# Side-chain changes in a nanobody directed at ribosomal protein bL21

A proline in a loop of large ribosomal subunit protein bL21 marked the site studied here, with aromatic side chains of the starting nanobody gathered around its ring. All structures and binding outcomes described here were computed, not measured.

Target sequence: MYAIIETGGKQYRVENGSTIQVPSLPGDVGGTIQLDHVRLVHGDSGLLIGQPLVPGAKVTAEIVRHGRTRSITVFKKKRRKNYRRTRGHRQGFTQLRVTGIATA

Starting nanobody sequence: DVQLVESGGGLVQAGGSLRLSCAASGFTSDDYAYYWGRQAPGKGREWVSGIYLALGLTAYAKSVKGRFTISRDNAKNTLYLQMNNLKPEDTALYYCARSPPGDYERAYWGQGTQVTVSS

Predicted complex (target, then binder):
Amino acid sequence: MYAIIETGGKQYRVENGSTIQVPSLPGDVGGTIQLDHVRLVHGDSGLLIGQPLVPGAKVTAEIVRHGRTRSITVFKKKRRKNYRRTRGHRQGFTQLRVTGIATA
Amino acid sequence: DVQLVESGGGLVQAGGSLRLSCAASGFTSDDYAYYWGRQAPGKGREWVSGIYLALGLTAYAKSVKGRFTISRDNAKNTLYLQMNNLKPEDTALYYCARSPPGDYERAYWGQGTQVTVSS
Repeated sequence: MYAIIETGGKQYRVENGSTIQVPSLPGDVGGTIQLDHVRLVHGDSGLLIGQPLVPGAKVTAEIVRHGRTRSITVFKKKRRKNYRRTRGHRQGFTQLRVTGIATA
Repeated sequence: DVQLVESGGGLVQAGGSLRLSCAASGFTSDDYAYYWGRQAPGKGREWVSGIYLALGLTAYAKSVKGRFTISRDNAKNTLYLQMNNLKPEDTALYYCARSPPGDYERAYWGQGTQVTVSS
């Protein structure tokens, strides 16, 4: 069983145990996330396709950690900071582990 | 710009339920995130739950997992927190907030509604 979810303008193919990274969220590790922008669910009884979302479908996940992206590649591709004074920055993220996919 | 007015607090016995409301005015964008937080006497502010409209997700602190549900009524521009199986540790001033996604330190907070849970 898997689902296609959409969050932050990106789509993710997820199943139980999948991990995804999203922009930083508040909350401690062990906190619970529910995602309801589900575009598709492929389950044992067939395929549910959203128009645009599958009604009543939810993906449940747990916060695993918070972090920031490394800026090594981004830093080297940007103009040198000393010249324009603007810095490359590390974006915060929250890593989630999918614990369930449910349908109506 | 924006006003957040909480209501629905009160005195309740342990094991009971309450539903908090946060009426919002001046909201103009789905880019904002909406939160419930609380502050118990002698403690710092604790984030409780959030709804992230642009991300299509809701989130809950570990301490309230399975007991609290955040929701929003789009027609009334009102945020709710359904609190079930309340415990004395849930006693606090509860307030709602709004902030840009990923920037909790710039949250605008309401004045709060008191929840007191007796043994």

Residues were numbered sequentially along each chain, not by an antibody scheme. Binder Trp47, Tyr52 and Tyr104 lay against the proline, target Pro26. Binder Gly56, Thr58 and Tyr60 paired backbone to backbone with target Asp36, Gln34 and Thr32, respectively, while binder Leu57 rested on a hydrophobic patch. Each variant was made from, and compared with, the template, meaning the best design up to that point.

## Leucine 57 to glutamine

The leucine 57 to glutamine variant was predicted to bind the target far worse. In CDR2 of the template, Leu57 contacted target Leu25, Ile33 and Leu35, whereas the variant could not be placed reliably. A polar amide probably suited these hydrocarbon side chains poorly.

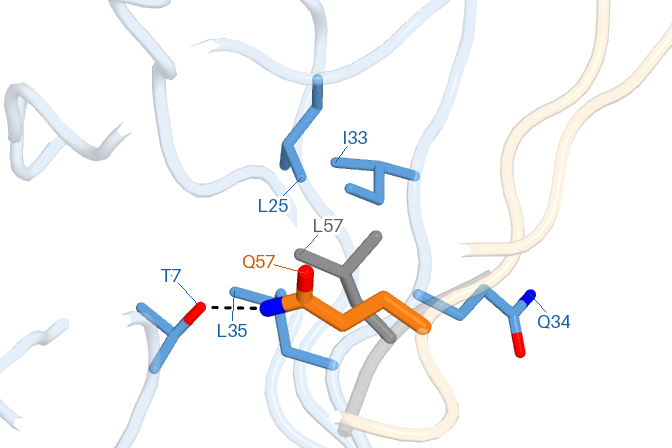
Leucine 57 (gray) to glutamine (orange), with target residues including Leu25, Ile33 and Leu35 in blue. The close-ups each come from a single predicted structure, whose polar contacts are dashed; some don't hold up in repeat predictions, and the text doesn't count them.

## Leucine 57 to asparagine

The leucine 57 to asparagine variant behaved in the model as a severely compromised binder. No dependable arrangement of the complex emerged. Asparagine branches much as leucine does, suggesting that shape could not replace nonpolar character against target Leu25, Ile33 and Leu35.

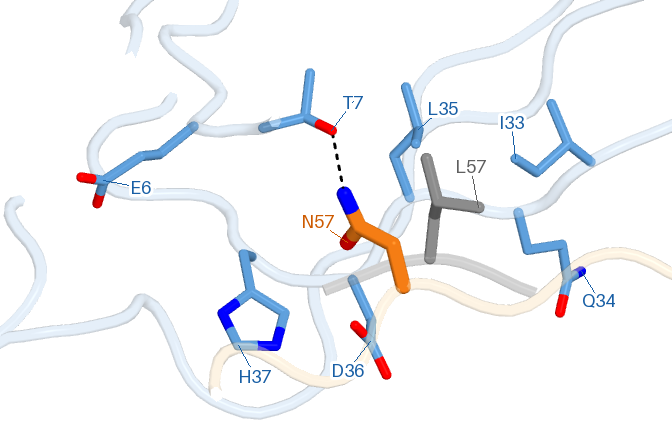
Leucine 57 to asparagine, near target Thr7, Ile33 and Leu35.

## Tyrosine 104 to isoleucine

Owing to the change of tyrosine 104 to isoleucine, the predicted complex weakened. This CDR3 tyrosine had hydrogen-bonded to the backbone of target Ser24 and lain against Leu25 and Pro26. Isoleucine kept only the Pro26 contact, so reduced coverage of the target loop may have caused the loss.

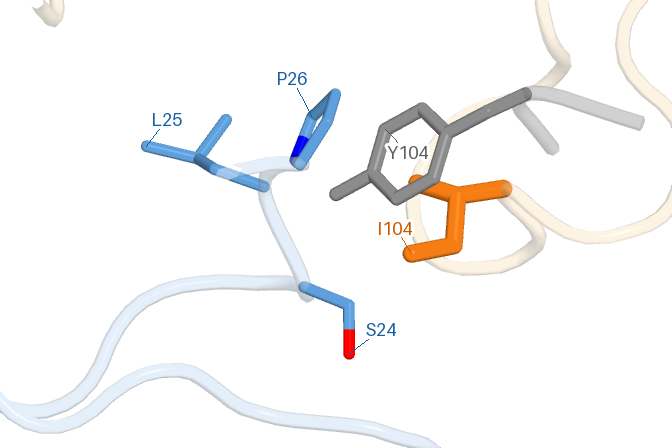
Tyrosine 104 to isoleucine, beside target Ser24, Leu25 and Pro26.

## Threonine 58 to isoleucine

The threonine 58 to isoleucine variant was expected to bind about as well as the template. Both residues made the same main-chain hydrogen bond from CDR2 to target Gln34, an interaction that did not involve the threonine hydroxyl. The template kept Thr58.

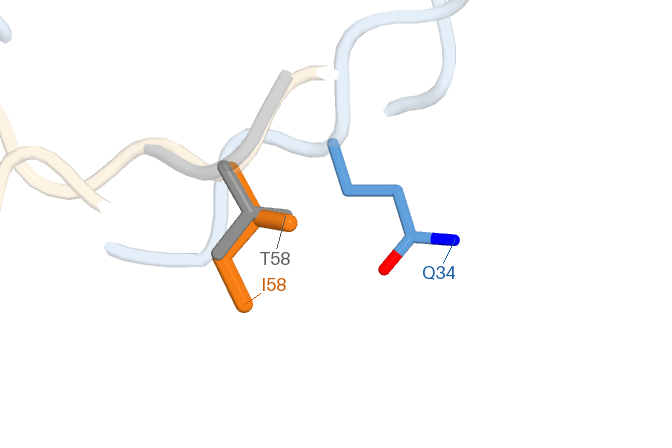
Threonine 58 to isoleucine, beside target Gln34.

## Leucine 55 to threonine

The leucine 55 to threonine variant was modelled as a much poorer binder. The backbone of Leu55, in CDR2, had hydrogen-bonded to target Thr7, but the variant had no well-defined binding position. Branching close to the main chain may have disturbed this part of the loop.

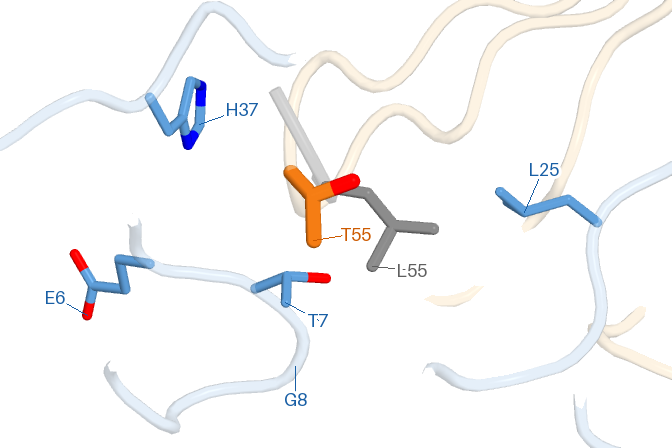
Leucine 55 to threonine, near target Thr7, Gly8 and Leu25.

## Leucine 57 to threonine

With the change of leucine 57 to threonine, the computed complex weakened sharply. The contacts with target Leu25, Ile33 and Leu35 gave way to an uncertain placement. Threonine was probably too short and too polar to cover the patch.

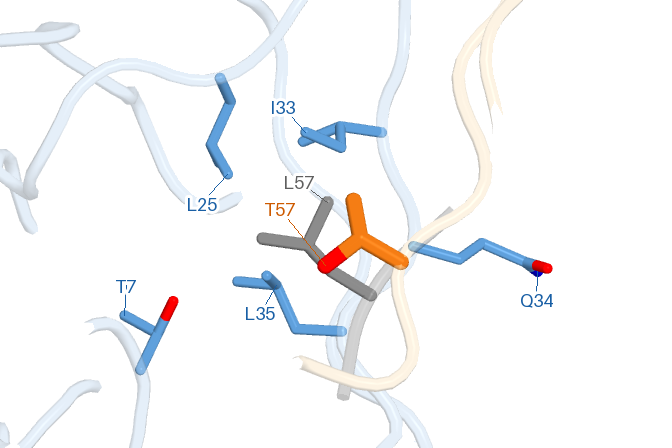
Leucine 57 to threonine, with target Leu25, Ile33 and Leu35.

## Leucine 57 to phenylalanine

The leucine 57 to phenylalanine variant was predicted to bind far worse. It found no convincing fit on the target, despite remaining hydrophobic. A broad, rigid ring may have been hard to accommodate where leucine had met target Leu25, Ile33 and Leu35.

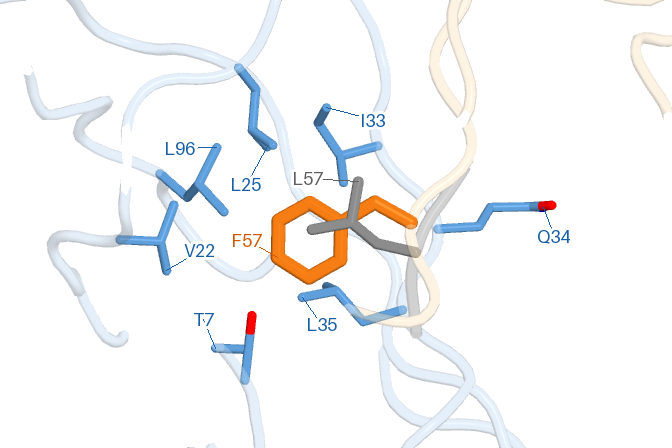
Leucine 57 to phenylalanine, with target Val22, Leu25, Ile33 and Leu35.

## Leucine 57 to tyrosine

The leucine 57 to tyrosine variant behaved computationally as a badly impaired binder. Its position on the target was unresolved. Tyrosine plausibly combined the awkward bulk of a ring with the cost of bringing a hydroxyl into leucine's nonpolar surroundings.

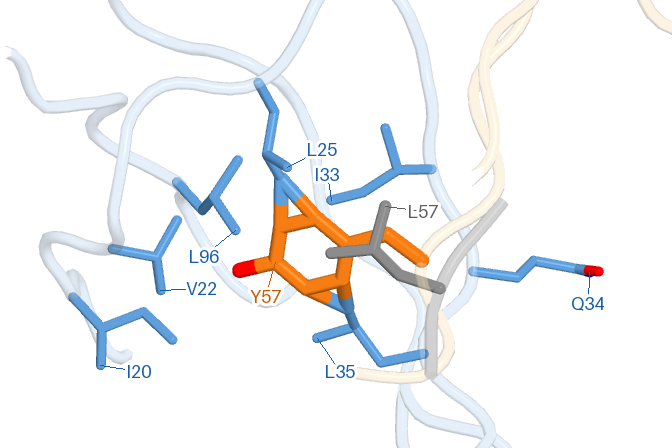
Leucine 57 to tyrosine, with target Val22, Leu25, Ile33 and Leu35.

## Leucine 55 to asparagine

Changing leucine 55 to asparagine greatly weakened the predicted complex. No trustworthy geometry remained in which to assess the backbone bond to target Thr7. Because asparagine offers the same main-chain groups, the leucine side chain apparently mattered in a way that this bond did not reveal.

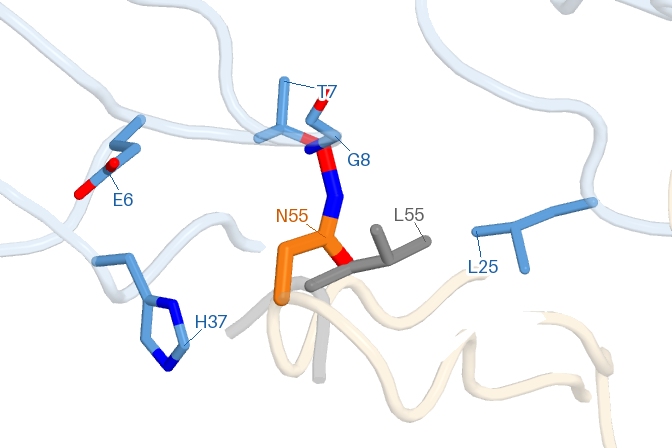
Leucine 55 to asparagine, near target Thr7, Gly8 and His37.

## Leucine 57 to methionine

The leucine 57 to methionine variant was predicted to bind the target better. Methionine preserved the contacts with target Leu25, Ile33 and Leu35 and also reached Thr7 and Val22. Its longer, unbranched and flexible side chain probably followed the hydrophobic surface more fully. This variant became the template.

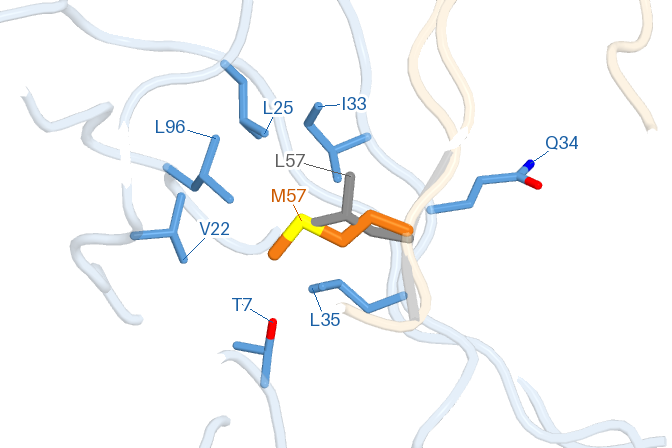
Leucine 57 to methionine, among target Thr7, Val22, Leu25, Ile33 and Leu35.

## Proline 101 to isoleucine

The proline 101 to isoleucine variant behaved in the model as an improved binder. Neither residue at this CDR3 position touched the target consistently, and binder Tyr35 lost a contact that it had made with target Pro26 in the template. The contacts thus did not explain the gain, although removing proline may have let the loop settle differently. Ile101 was carried forward with Met57.

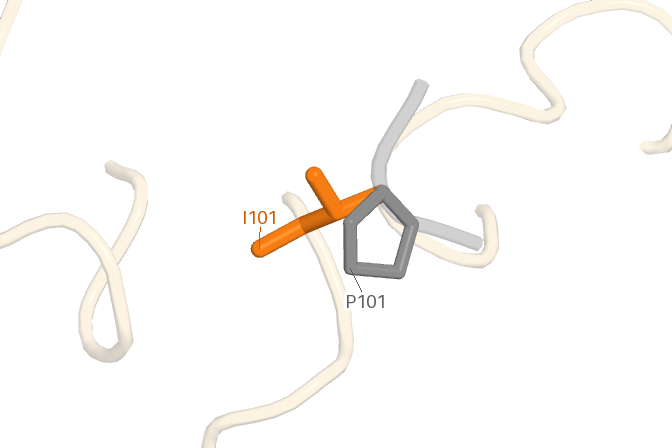
Proline 101 to isoleucine, with no target residue near enough to be shown.

## Alanine 59 to aspartate

Owing to the change of alanine 59 to aspartate, the modelled complex became far weaker. Ala59, in CDR2, had only grazed target Thr32 and Ile33, and the variant could not be positioned with confidence. A larger, charged group was probably costly to fit beside the nonpolar Ile33.

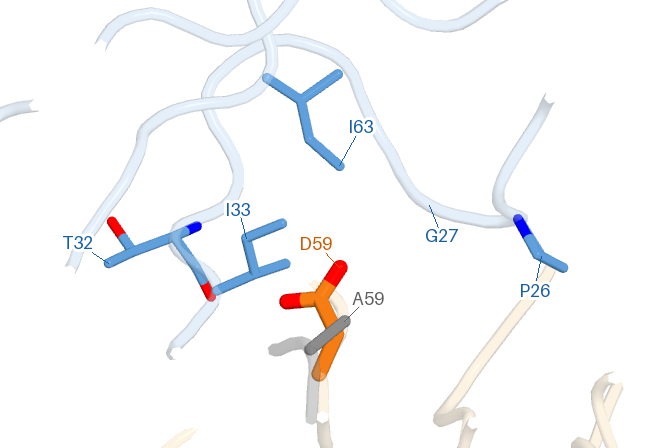
Alanine 59 to aspartate, near target Pro26, Thr32 and Ile33.

## Leucine 55 to isoleucine

The leucine 55 to isoleucine variant was expected to bind far worse. The backbone hydrogen bond to target Thr7 persisted, leaving the loss unexplained by contacts. Since these side chains are isomers, the position appeared to depend on leucine's particular shape.

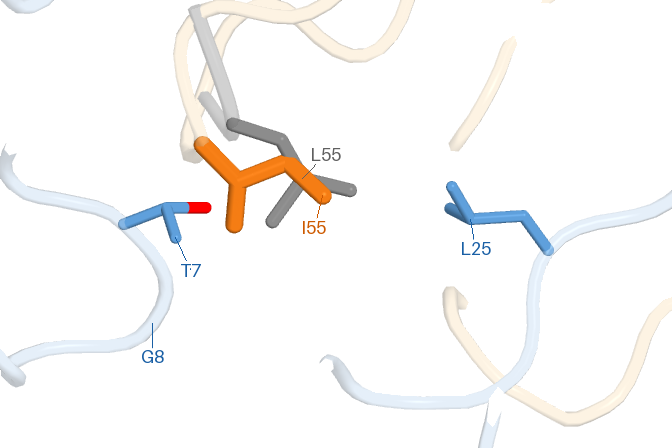
Leucine 55 to isoleucine, near target Thr7, Gly8 and Leu25.

## Methionine 57 to tryptophan

The methionine 57 to tryptophan variant was modelled as a compromised binder. Tryptophan touched target Leu25 and Pro26 but gave up Thr7, Val22, Ile33 and Leu35. Binder Tyr52 also lost its packing on target Leu25 and Pro26, and binder Tyr104 its hydrogen bond to target Ser24. New interactions, binder Tyr35 against target Pro26 and a hydrogen bond from binder Thr58 to target Gln34, did not compensate. The indole seemed too bulky for the space methionine had occupied.

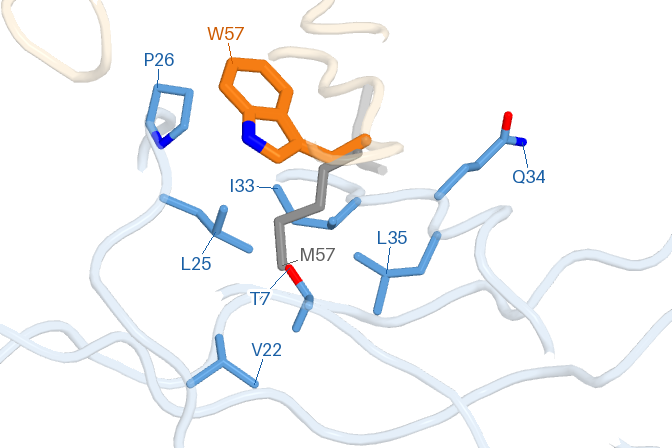
Methionine 57 to tryptophan, with target Val22, Leu25, Pro26, Ile33 and Leu35.

## Alanine 59 to valine

Changing alanine 59 to valine weakened the computed complex. Valine packed against target Ile33, where alanine had only brushed Thr32 and Ile33. The closer contact brought no net benefit, perhaps because extra bulk crowded the backbone pairing on either side.

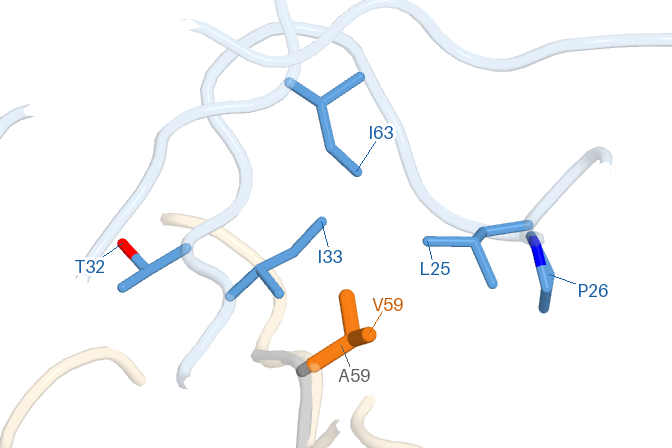
Alanine 59 to valine, near target Leu25, Thr32 and Ile33.

## Leucine 53 to valine

The leucine 53 to valine variant was predicted to bind about as well as the template. Either residue at this CDR2 position made only glancing contact with target His37, so shortening the side chain presumably removed little. Leu53 was retained.

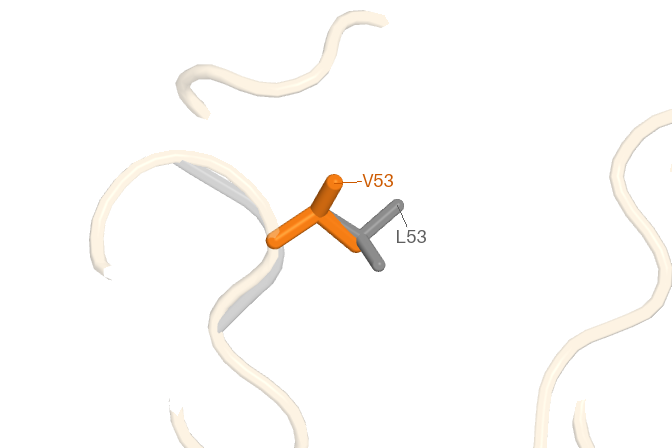
Leucine 53 to valine, with no target residue close enough to appear.

## Leucine 55 to histidine

The leucine 55 to histidine variant behaved computationally as a far poorer binder. Histidine kept the backbone bond to target Thr7, added hydrogen bonds to Thr7 and the Gly8 backbone, and touched Pro23. These gains did not account for the outcome. The new bonds may have failed to repay the loss of leucine's fit and the removal of water from a polar ring.

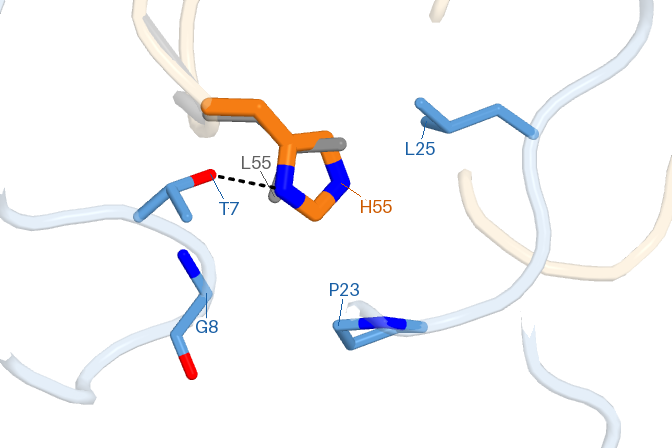
Leucine 55 to histidine, with target Thr7, Gly8, Pro23 and Leu25.

## Tyrosine 104 to proline

Owing to the change of tyrosine 104 to proline, the predicted complex strengthened. In this template, Tyr104 contacted target Ser24 and Pro26 and hydrogen-bonded to the Ser24 backbone. Proline gave up that bond but lay along Ser24, Leu25 and Pro26. In addition, binder Ala33 and Tyr35 of CDR1 came against target Pro26, and binder Tyr52 gained a hydrogen bond to its backbone.

The compact ring may have let the nanobody close more fully around the target loop. Isoleucine, tried in an earlier template, had lost the same bond while reaching only Pro26. Pro104 was carried forward.

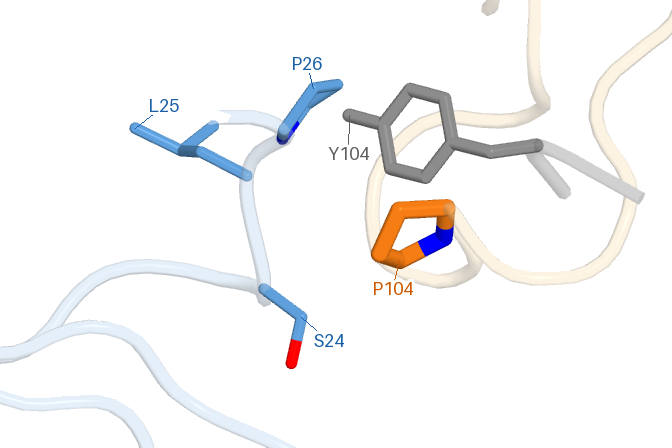
Tyrosine 104 to proline, beside target Ser24, Leu25 and Pro26.

## Threonine 58 to proline

The threonine 58 to proline variant was predicted to bind far worse. Thr58 had paired with the backbone of target Gln34, whereas the variant adopted no reliable binding arrangement. Proline lacks an amide hydrogen and restricts the main chain, so it probably broke the pairing that isoleucine had preserved.

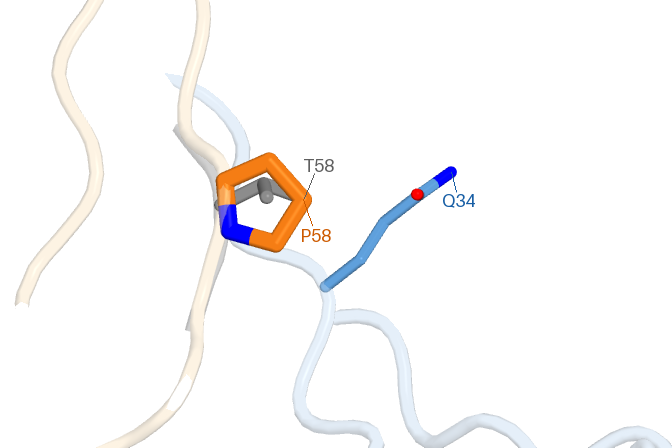
Threonine 58 to proline, beside target Gln34.

## The final design and the preferences of the site

The best design combined leucine 57 to methionine, proline 101 to isoleucine and tyrosine 104 to proline. It was predicted to bind far better than the starting nanobody, and its interface was modelled with confidence.

Final nanobody sequence: DVQLVESGGGLVQAGGSLRLSCAASGFTSDDYAYYWGRQAPGKGREWVSGIYLALGMTAYAKSVKGRFTISRDNAKNTLYLQMNNLKPEDTALYYCARSPIGDPERAYWGQGTQVTVSS

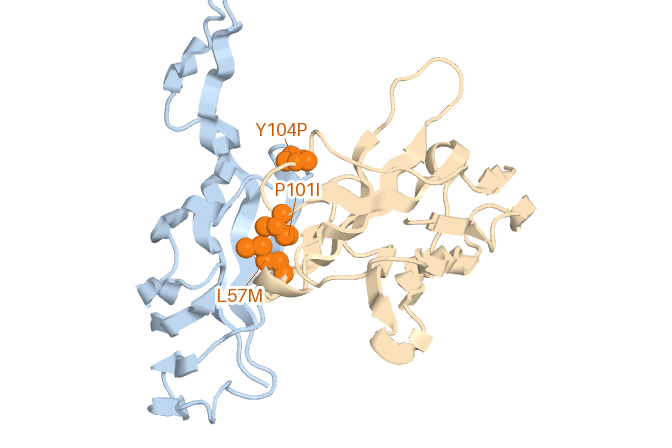
The whole final complex, with the target in pale blue, the binder in pale orange and the side chains that differ from the start as orange spheres.

The predictions favored a binder that enclosed target Pro26 and paired with the nearby strand. Binder Ala33, Tyr35, Trp47, Tyr52 and Pro104 surrounded the proline, while binder Gly102 made a main-chain bond with target Ser24. Binder Gly56, Thr58 and Tyr60 supplied backbone pairing along target residues 32 to 36, and binder Lys65 rested on target Thr32.

At binder position 57, the hydrophobic patch was best served by flexible, nonpolar methionine. The predictions also preferred leucine at 55, a small alanine at 59, a compact proline at 104 and, for no evident reason of contact, isoleucine at 101. Position 53 tolerated valine, and position 58 accepted isoleucine, which left its backbone free to pair. They disfavored polar or aromatic residues at 57, every tested replacement of Leu55, added bulk or negative charge at 59, isoleucine at 104 and proline at 58.